The target was a cytochrome c from Pseudomonadota, a member of a family of heme proteins. Its site was mostly helical, with hydrophobic side chains bordered by polar and charged ones.

Target sequence: MSRILRNTLLAITAANALAIAPLAVSHLDDKQMMQSYRQSYLALLGLNFGPMVAMVKGEIPWDQERLEAFAEDLDTLMDVDFLRGFPPGSERGTTRAKPEIWDNKDDFANKFADLQKAVESLEDAAETGDREAIAREVAATGDACKACHDDYKSKDYLY

The starting design, an 89-residue minibinder: DDDDEDDEQFESMKKLFQLMQKNFQQFMFDFFKKAAADADDDDDDAAELAAAADAAANDPEFQEMQQIYKNFYKNFQWMAEKKLKKKKN

The two are predicted to dock like this:
């Protein structure tokens, strides 16, 4: 990729991030705000975990530096309170979250805590550079994601 | 009580926004880089850029991520304005 094309793509990417901001003039109600919050949280989770899965499966080349960055960002994301996106009244509207979440909040929180633990172990494994250990922790993290999805989300997910 | 919860929500939104800016920029760059590389051995940068723009226009997953980012930014902007209004009052 030429230096001119790379610089142009970097400028478009930055302008996209900045140009979207000034054009946002809509009013969000509390339900739209929390639906957007949890959608954004899950998008970030997928953006960081997906490439790690792809590396483990051999779908993209293994890049240890990138894998460590993905794991670090995923662990940082786990410090952001996901459950805050599920207040009473946010189960309505356009959502893929099953209403059972609001009836089973303790179980939902426990499953998210299991995910947090799995991601912590994955980040630790990523720092070692041991590909077999990383693959095991990627699988364990995927299992934690699936455990919540099977009970609380309709089937259209993006891992 | 309410002020404390609003502050915690704003801090969560700020952390999420910082990650979103970083990870979405990486996603966008990787997407455009791959789409430009899929253009042939055309040595015209304009043709590579046009192929990347066309790929973005025809990729529902890319468009969904763009929409998620747009909605999040509106949400963050609203929370920031709410916090500033409460501080002034």
């Amino acid at each position: 990729m030429s230096r001119i094309l790379r610089n142009t793509l970097l400028a478009i990417t930055a302008a996209n991030a900045l140009a979207i901001a000034p054009l946002a003039v809509s009013h969000l109600d509390d339900k739209q705000m929390m639906q957007s919050y949890r959608q954004s949280y899950l998008a970030l989770l997928g953006l960081n975990f997906g490439p790690m899965v792809a590396m483990v499966k051999g779908e993209i080349p293994w890049d240890q530096e990138r894998l460590e960055a993905f794991a670090e960002d995923l662990d940082t994301l786990m410090d952001v309170d996901f459950l805050r996106g599920f207040p009473p009244g946010s189960e309505r509207g356009t959502t893929r979250a099953k209403p059972e979440i609001w009836d089973n909040k303790d179980d939902f929180a426990n499953k998210f805590a299991d995910l947090q633990k799995a991601v912590e172990s994955l980040e630790d494994a990523a720092e070692t550079g041991d590909r077999e250990a990383i693959a095991r922790e990627v699988a364990a993290t995927g299992d934690a994601c699936k455990a919540c999805h099977d009970d609380y989300k309709s089937k259209d997910y993006l891992y | 009580d309410d002020d404390d919860e609003d502050d915690e929500q704003f801090e969560s939104m700020k952390k999420l926004f910082q990650l979103m800016q970083k990870n979405f920029q990486q996603f966008m760059f990787d997407f455009f880089k791959k789409a430009a590389a899929d253009a042939d051995d055309d040595d015209d940068d304009a043709a590579e850029l046009a192929a990347a723009a066309d790929a973005a226009a025809n990729d529902p997953e890319f468009q969904e991520m763009q929409q998620i980012y747009k909605n999040f930014y509106k949400n963050f902007q609203w929370m920031a304005e709410k916090k500033l209004k409460k501080k002034k009052n």

Every structure and outcome here was predicted by computation, and none was measured. A script made each design by changing the parent, the best binder up to that point.

The first design combined M20F and Q77L. In the binder's first helix, M20 lay against target S40 and L44, while Q77, in the third, grazed target A21. For this binder, the pair was predicted to help binding, and it was kept. F20 held the same partners and L77 had no stable contact, so better filling by the ring is a plausible, unisolated cause.

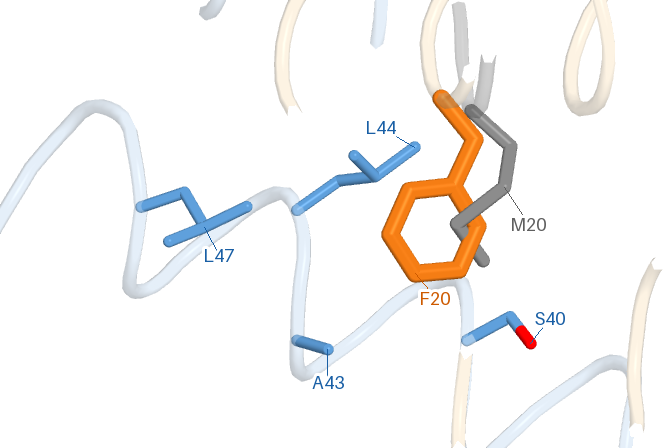
M20F beside target S40 and L44, with the old side chain gray, the new one orange and target residues blue. Each close-up shows one of several predicted models, with close polar atoms joined by dashes; the text counts only contacts that most of the models share.

E8W replaced a first-helix glutamate that formed a salt bridge with target R84. Predicted binding after the change was reduced. Tryptophan rested on target D81 and R84, but that packing apparently could not make up for the charge pair.

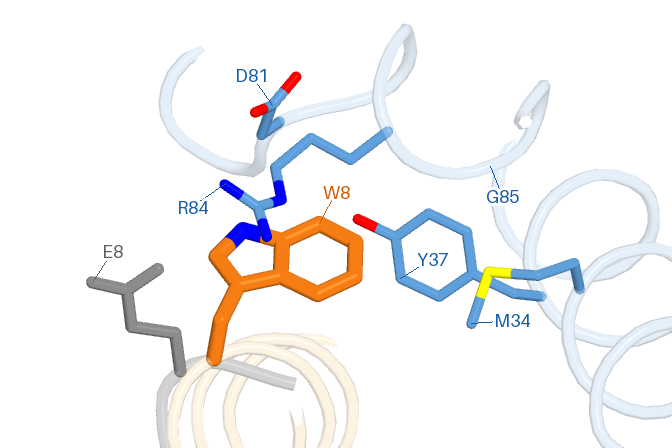
E8W near target D81 and R84.

K22R and F32N altered a lysine paired with target D73 and a phenylalanine touching target L9 and I12. In the parent, they seemed highly unfavorable to modelled binding. R22 kept the salt bridge, whereas N32 only brushed the target, suggesting that a small polar amide suited this greasy patch poorly.

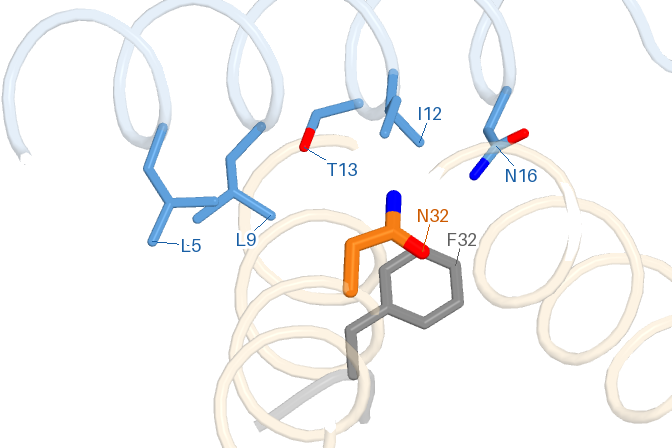
F32N beside target L9, I12 and T13.

N75H changed a third-helix asparagine that touched target L28 and M33 and hydrogen-bonded to S36. It was predicted to help binding and joined the parent. Histidine lay against target L28, Q32, M33 and S36, while binder N71 picked up a hydrogen bond to S36. The ring probably covered this partly polar surface more fully.

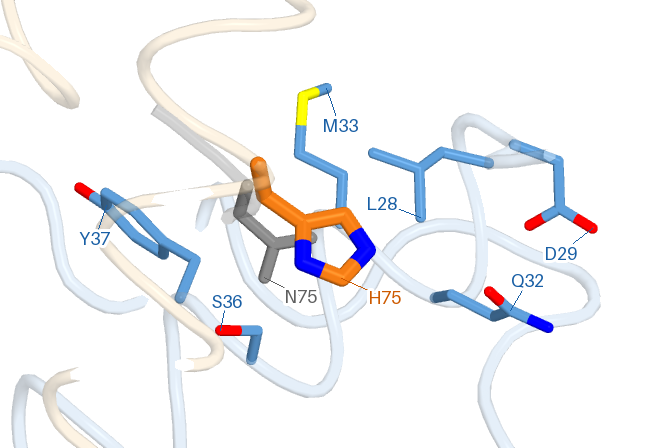
N75H among target L28, Q32, M33 and S36.

M65W and I68G came together in the third helix, where M65 met target A43 and L47, and I68 met target Q39, S40 and A43. Computed binding afterward fell sharply. W65 retained only L47, and G68 had no lasting contact. Glycine removes packing and tends to loosen helices, though the bulky tryptophan may also have contributed.

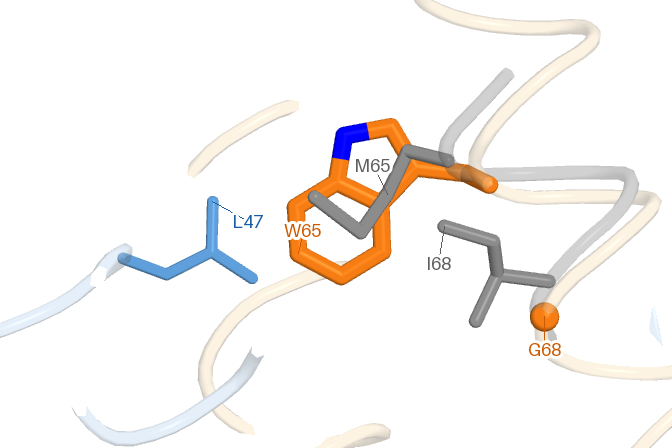
M65W and I68G with target L47, the old binder laid onto the new pose.

The next design carried S12R, E64M and K70T. Binder S12 touched target Y37 and hydrogen-bonded to R84, E64 skimmed target Y157, and K70 met target A19. The trio appeared strongly unfavorable to predicted binding. The binder could not be placed reliably, so contacts offer no explanation, although an arginine beside target R84 might bring crowding and repulsion.

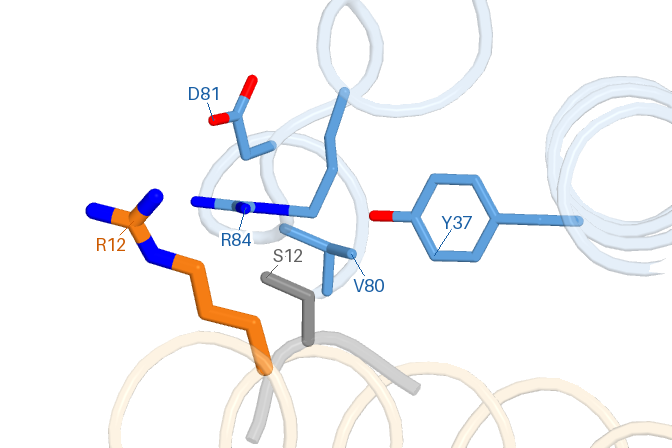
S12R near target Y37 and R84, the variant laid onto the parent's pose.

M28F replaced a first-helix methionine resting on target I12. For this binder, it was predicted to hinder binding severely. The pose shifted, F28 met target A15, and binder L19 and F20 both lost target L44. Perhaps the rigid ring could not fit where a flexible chain had.

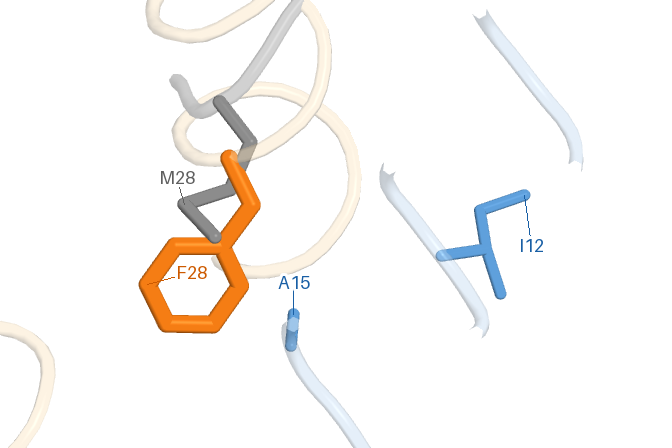
M28F with target I12 and A15.

M28Q and M79F changed that same methionine on target I12 and another on target M33. Modelled binding improved, and both were carried forward. Q28 lay against target T13 and N16 and hydrogen-bonded to N16, while F79 stayed on M33. A flexible chain with a polar tip plausibly suited position 28, but neither change was tested alone.

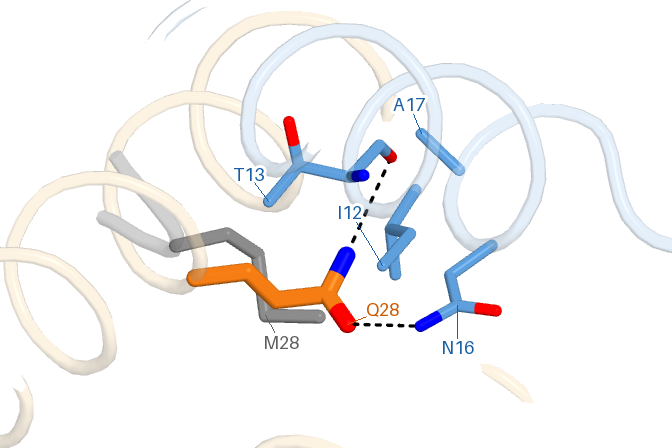
M28Q near target I12, T13 and N16.

F29L and F32A replaced two first-helix rings: F29 touched target R6, L9 and L10, and F32 touched target L9 and T13. Placed in the parent, they looked unfavorable to computed binding. L29 kept only L9, A32 met target L5, and binder Q28 lost its hydrogen bond to target N16. The smaller side chains probably covered this target helix less well.

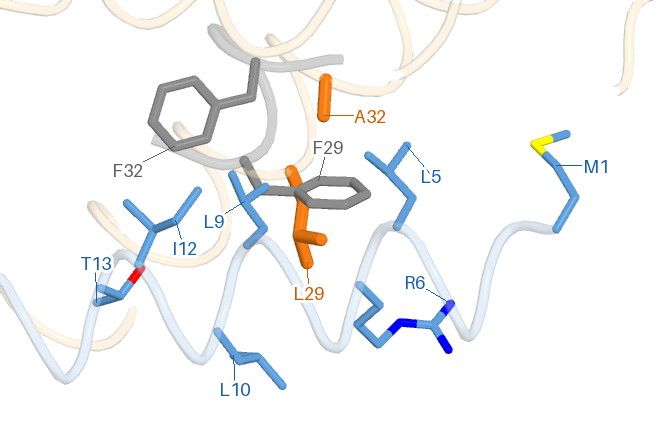
F29L and F32A along target L5, R6, L9, L10 and T13.

Another design combined F29L and F32A with L16I, at a leucine nestled among target Y37, Y41, L44 and V80. The set was predicted to hinder binding relative to the parent. I16 lost Y41, perhaps because isoleucine branches nearer the backbone, while L29 met target M1 and L9 and A32 hardly reached L5. The other two changes had already fared poorly together, leaving the effect of L16I unclear.

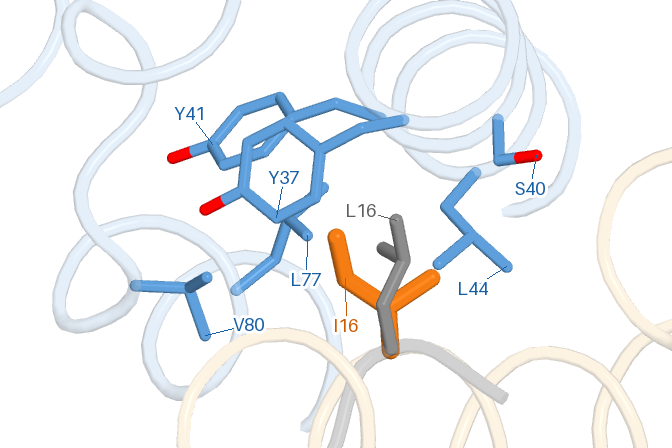
L16I among target Y37, Y41, L44 and V80.

Q9M, A53L and M65I spanned all three binder helices. Q9 touched target M34 and R84, A53 had no regular partner, and M65 met target A43 and L47. Predicted binding rose, and this became the parent. M9 added target M33 and Y37, L53 reached target I12, and I65 kept only L47. Binder L77 also settled on target I20. Broader hydrophobic contact likely helped, though no single change can take the credit.

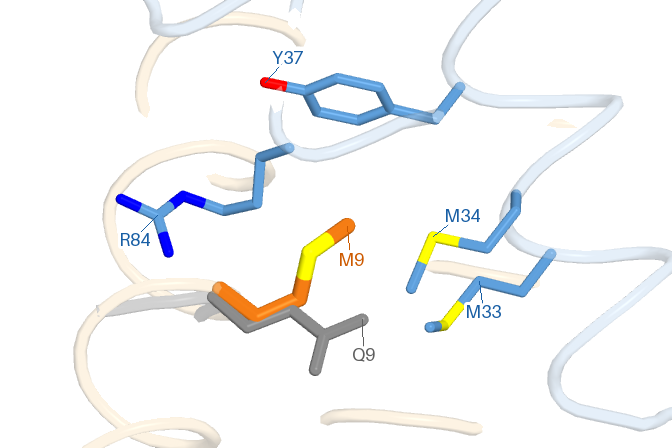
Q9M beside target M33, M34, Y37 and R84.

F20S, F72Q and H75A exchanged three rings. F20 lay on target S40 and L44, F72 on target S36, Y37 and S40, and H75 on target L28, Q32, M33 and S36. Together the changes seemed unfavorable to modelled binding. Packing shrank to L44 for S20, S40 for Q72 and M33 for A75. Position 72 kept its backbone hydrogen bond to target S36, so lost side-chain coverage was the likelier cost.

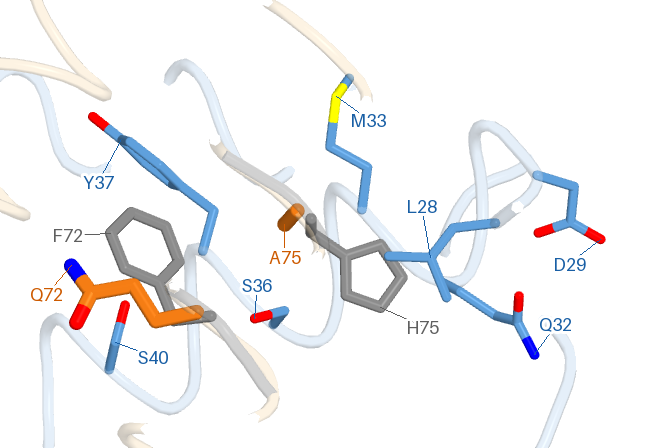
H75A and F72Q near target L28, M33, S36 and S40.

F20I and L77F altered the ring on target S40 and L44 and the leucine on target I20. The pair was predicted to hinder binding. The new isoleucine kept only L44, and F77 merely grazed target P22. Both remained hydrophobic, which suggests that shape mattered at one or both positions.

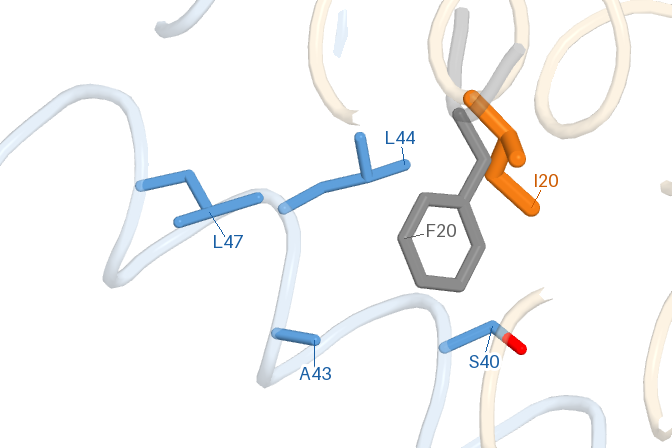
F20I beside target S40 and L44.

S12G, L16A and F27I all fell in the first helix. S12 contacted target Y37 and R84, L16 sat among target Y37, Y41, L44 and V80, and F27 leaned on target L47. Computed binding after these changes dropped steeply. No dependable pose emerged to show why, but trimming L16 could have left a cavity, and glycine could have destabilized the helix.

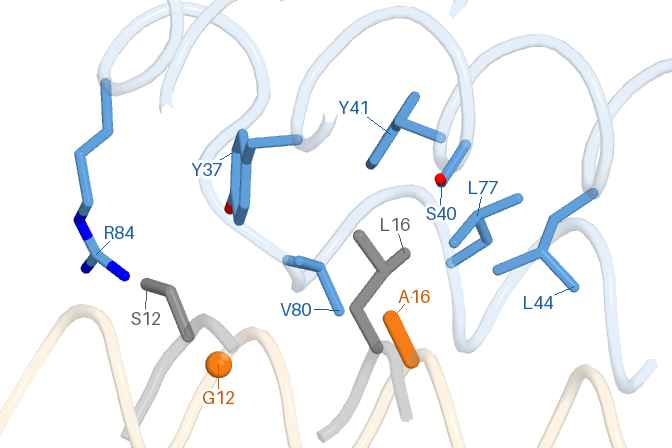
L16A and S12G near target Y37, Y41, V80 and R84, the variant laid onto the parent's pose.

F29L was then made alone, replacing a ring that touched target M1, R6, L9 and L10. It seemed inconsequential for predicted binding, and the parent stayed. Leucine kept L9 and L10, apparently enough hydrophobic contact. That points to F32A as the probable liability in the earlier pairing, although the parent had since changed.

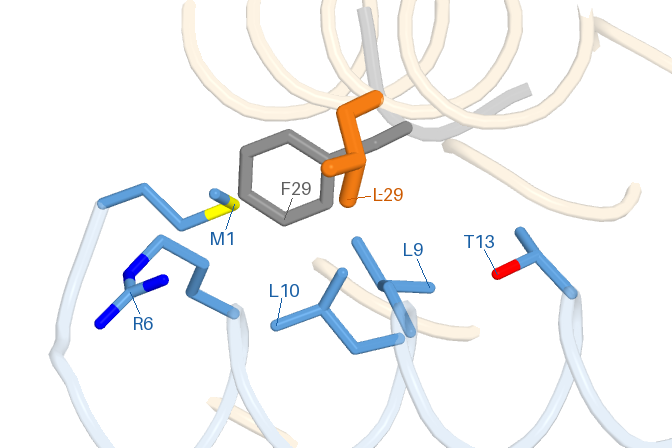
F29L near target M1, R6, L9 and L10.

The best design overall carried Q9M, M20F, M28Q, A53L, M65I, N75H, Q77L and M79F. It was predicted to bind far better than the start, with a confidently modelled interface.

Its sequence: DDDDEDDEMFESMKKLFQLFQKNFQQFQFDFFKKAAADADDDDDDAAELAAALDAAANDPEFQEIQQIYKNFYKHFLWFAEKKLKKKKN

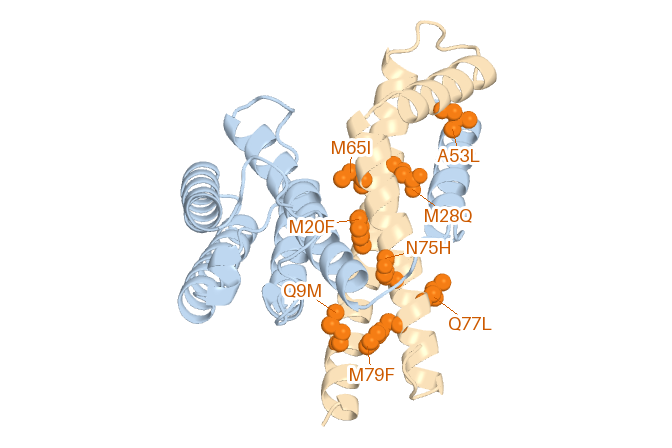
The whole final complex, with the target pale blue, the binder pale orange and side chains that differ from the start as orange spheres.

The predictions favored a hydrophobic center, with binder M9, L16 and F20 covering the target helix from M33 to L44, and I68, F72 and H75 alongside. Histidine at 75 was the only gain traced to a single change. Against the target's N-terminal helix, they favored a large hydrophobic residue at binder position 32, leucine at 53 and a flexible, hydrogen-bonding glutamine at 28, while 29 accepted phenylalanine or leucine. The preferred polar contacts paired binder E8 and S12 with target R84, and binder K22 with target D73.

They disfavored trading the salt bridge at binder position 8 for tryptophan, or putting phenylalanine at 28. With less certainty, because those changes came in groups, they also argued against shrinking the side chains at 16, 20, 32, 68, 72 and 75, placing arginine at 12, or introducing glycine into the contacting helices.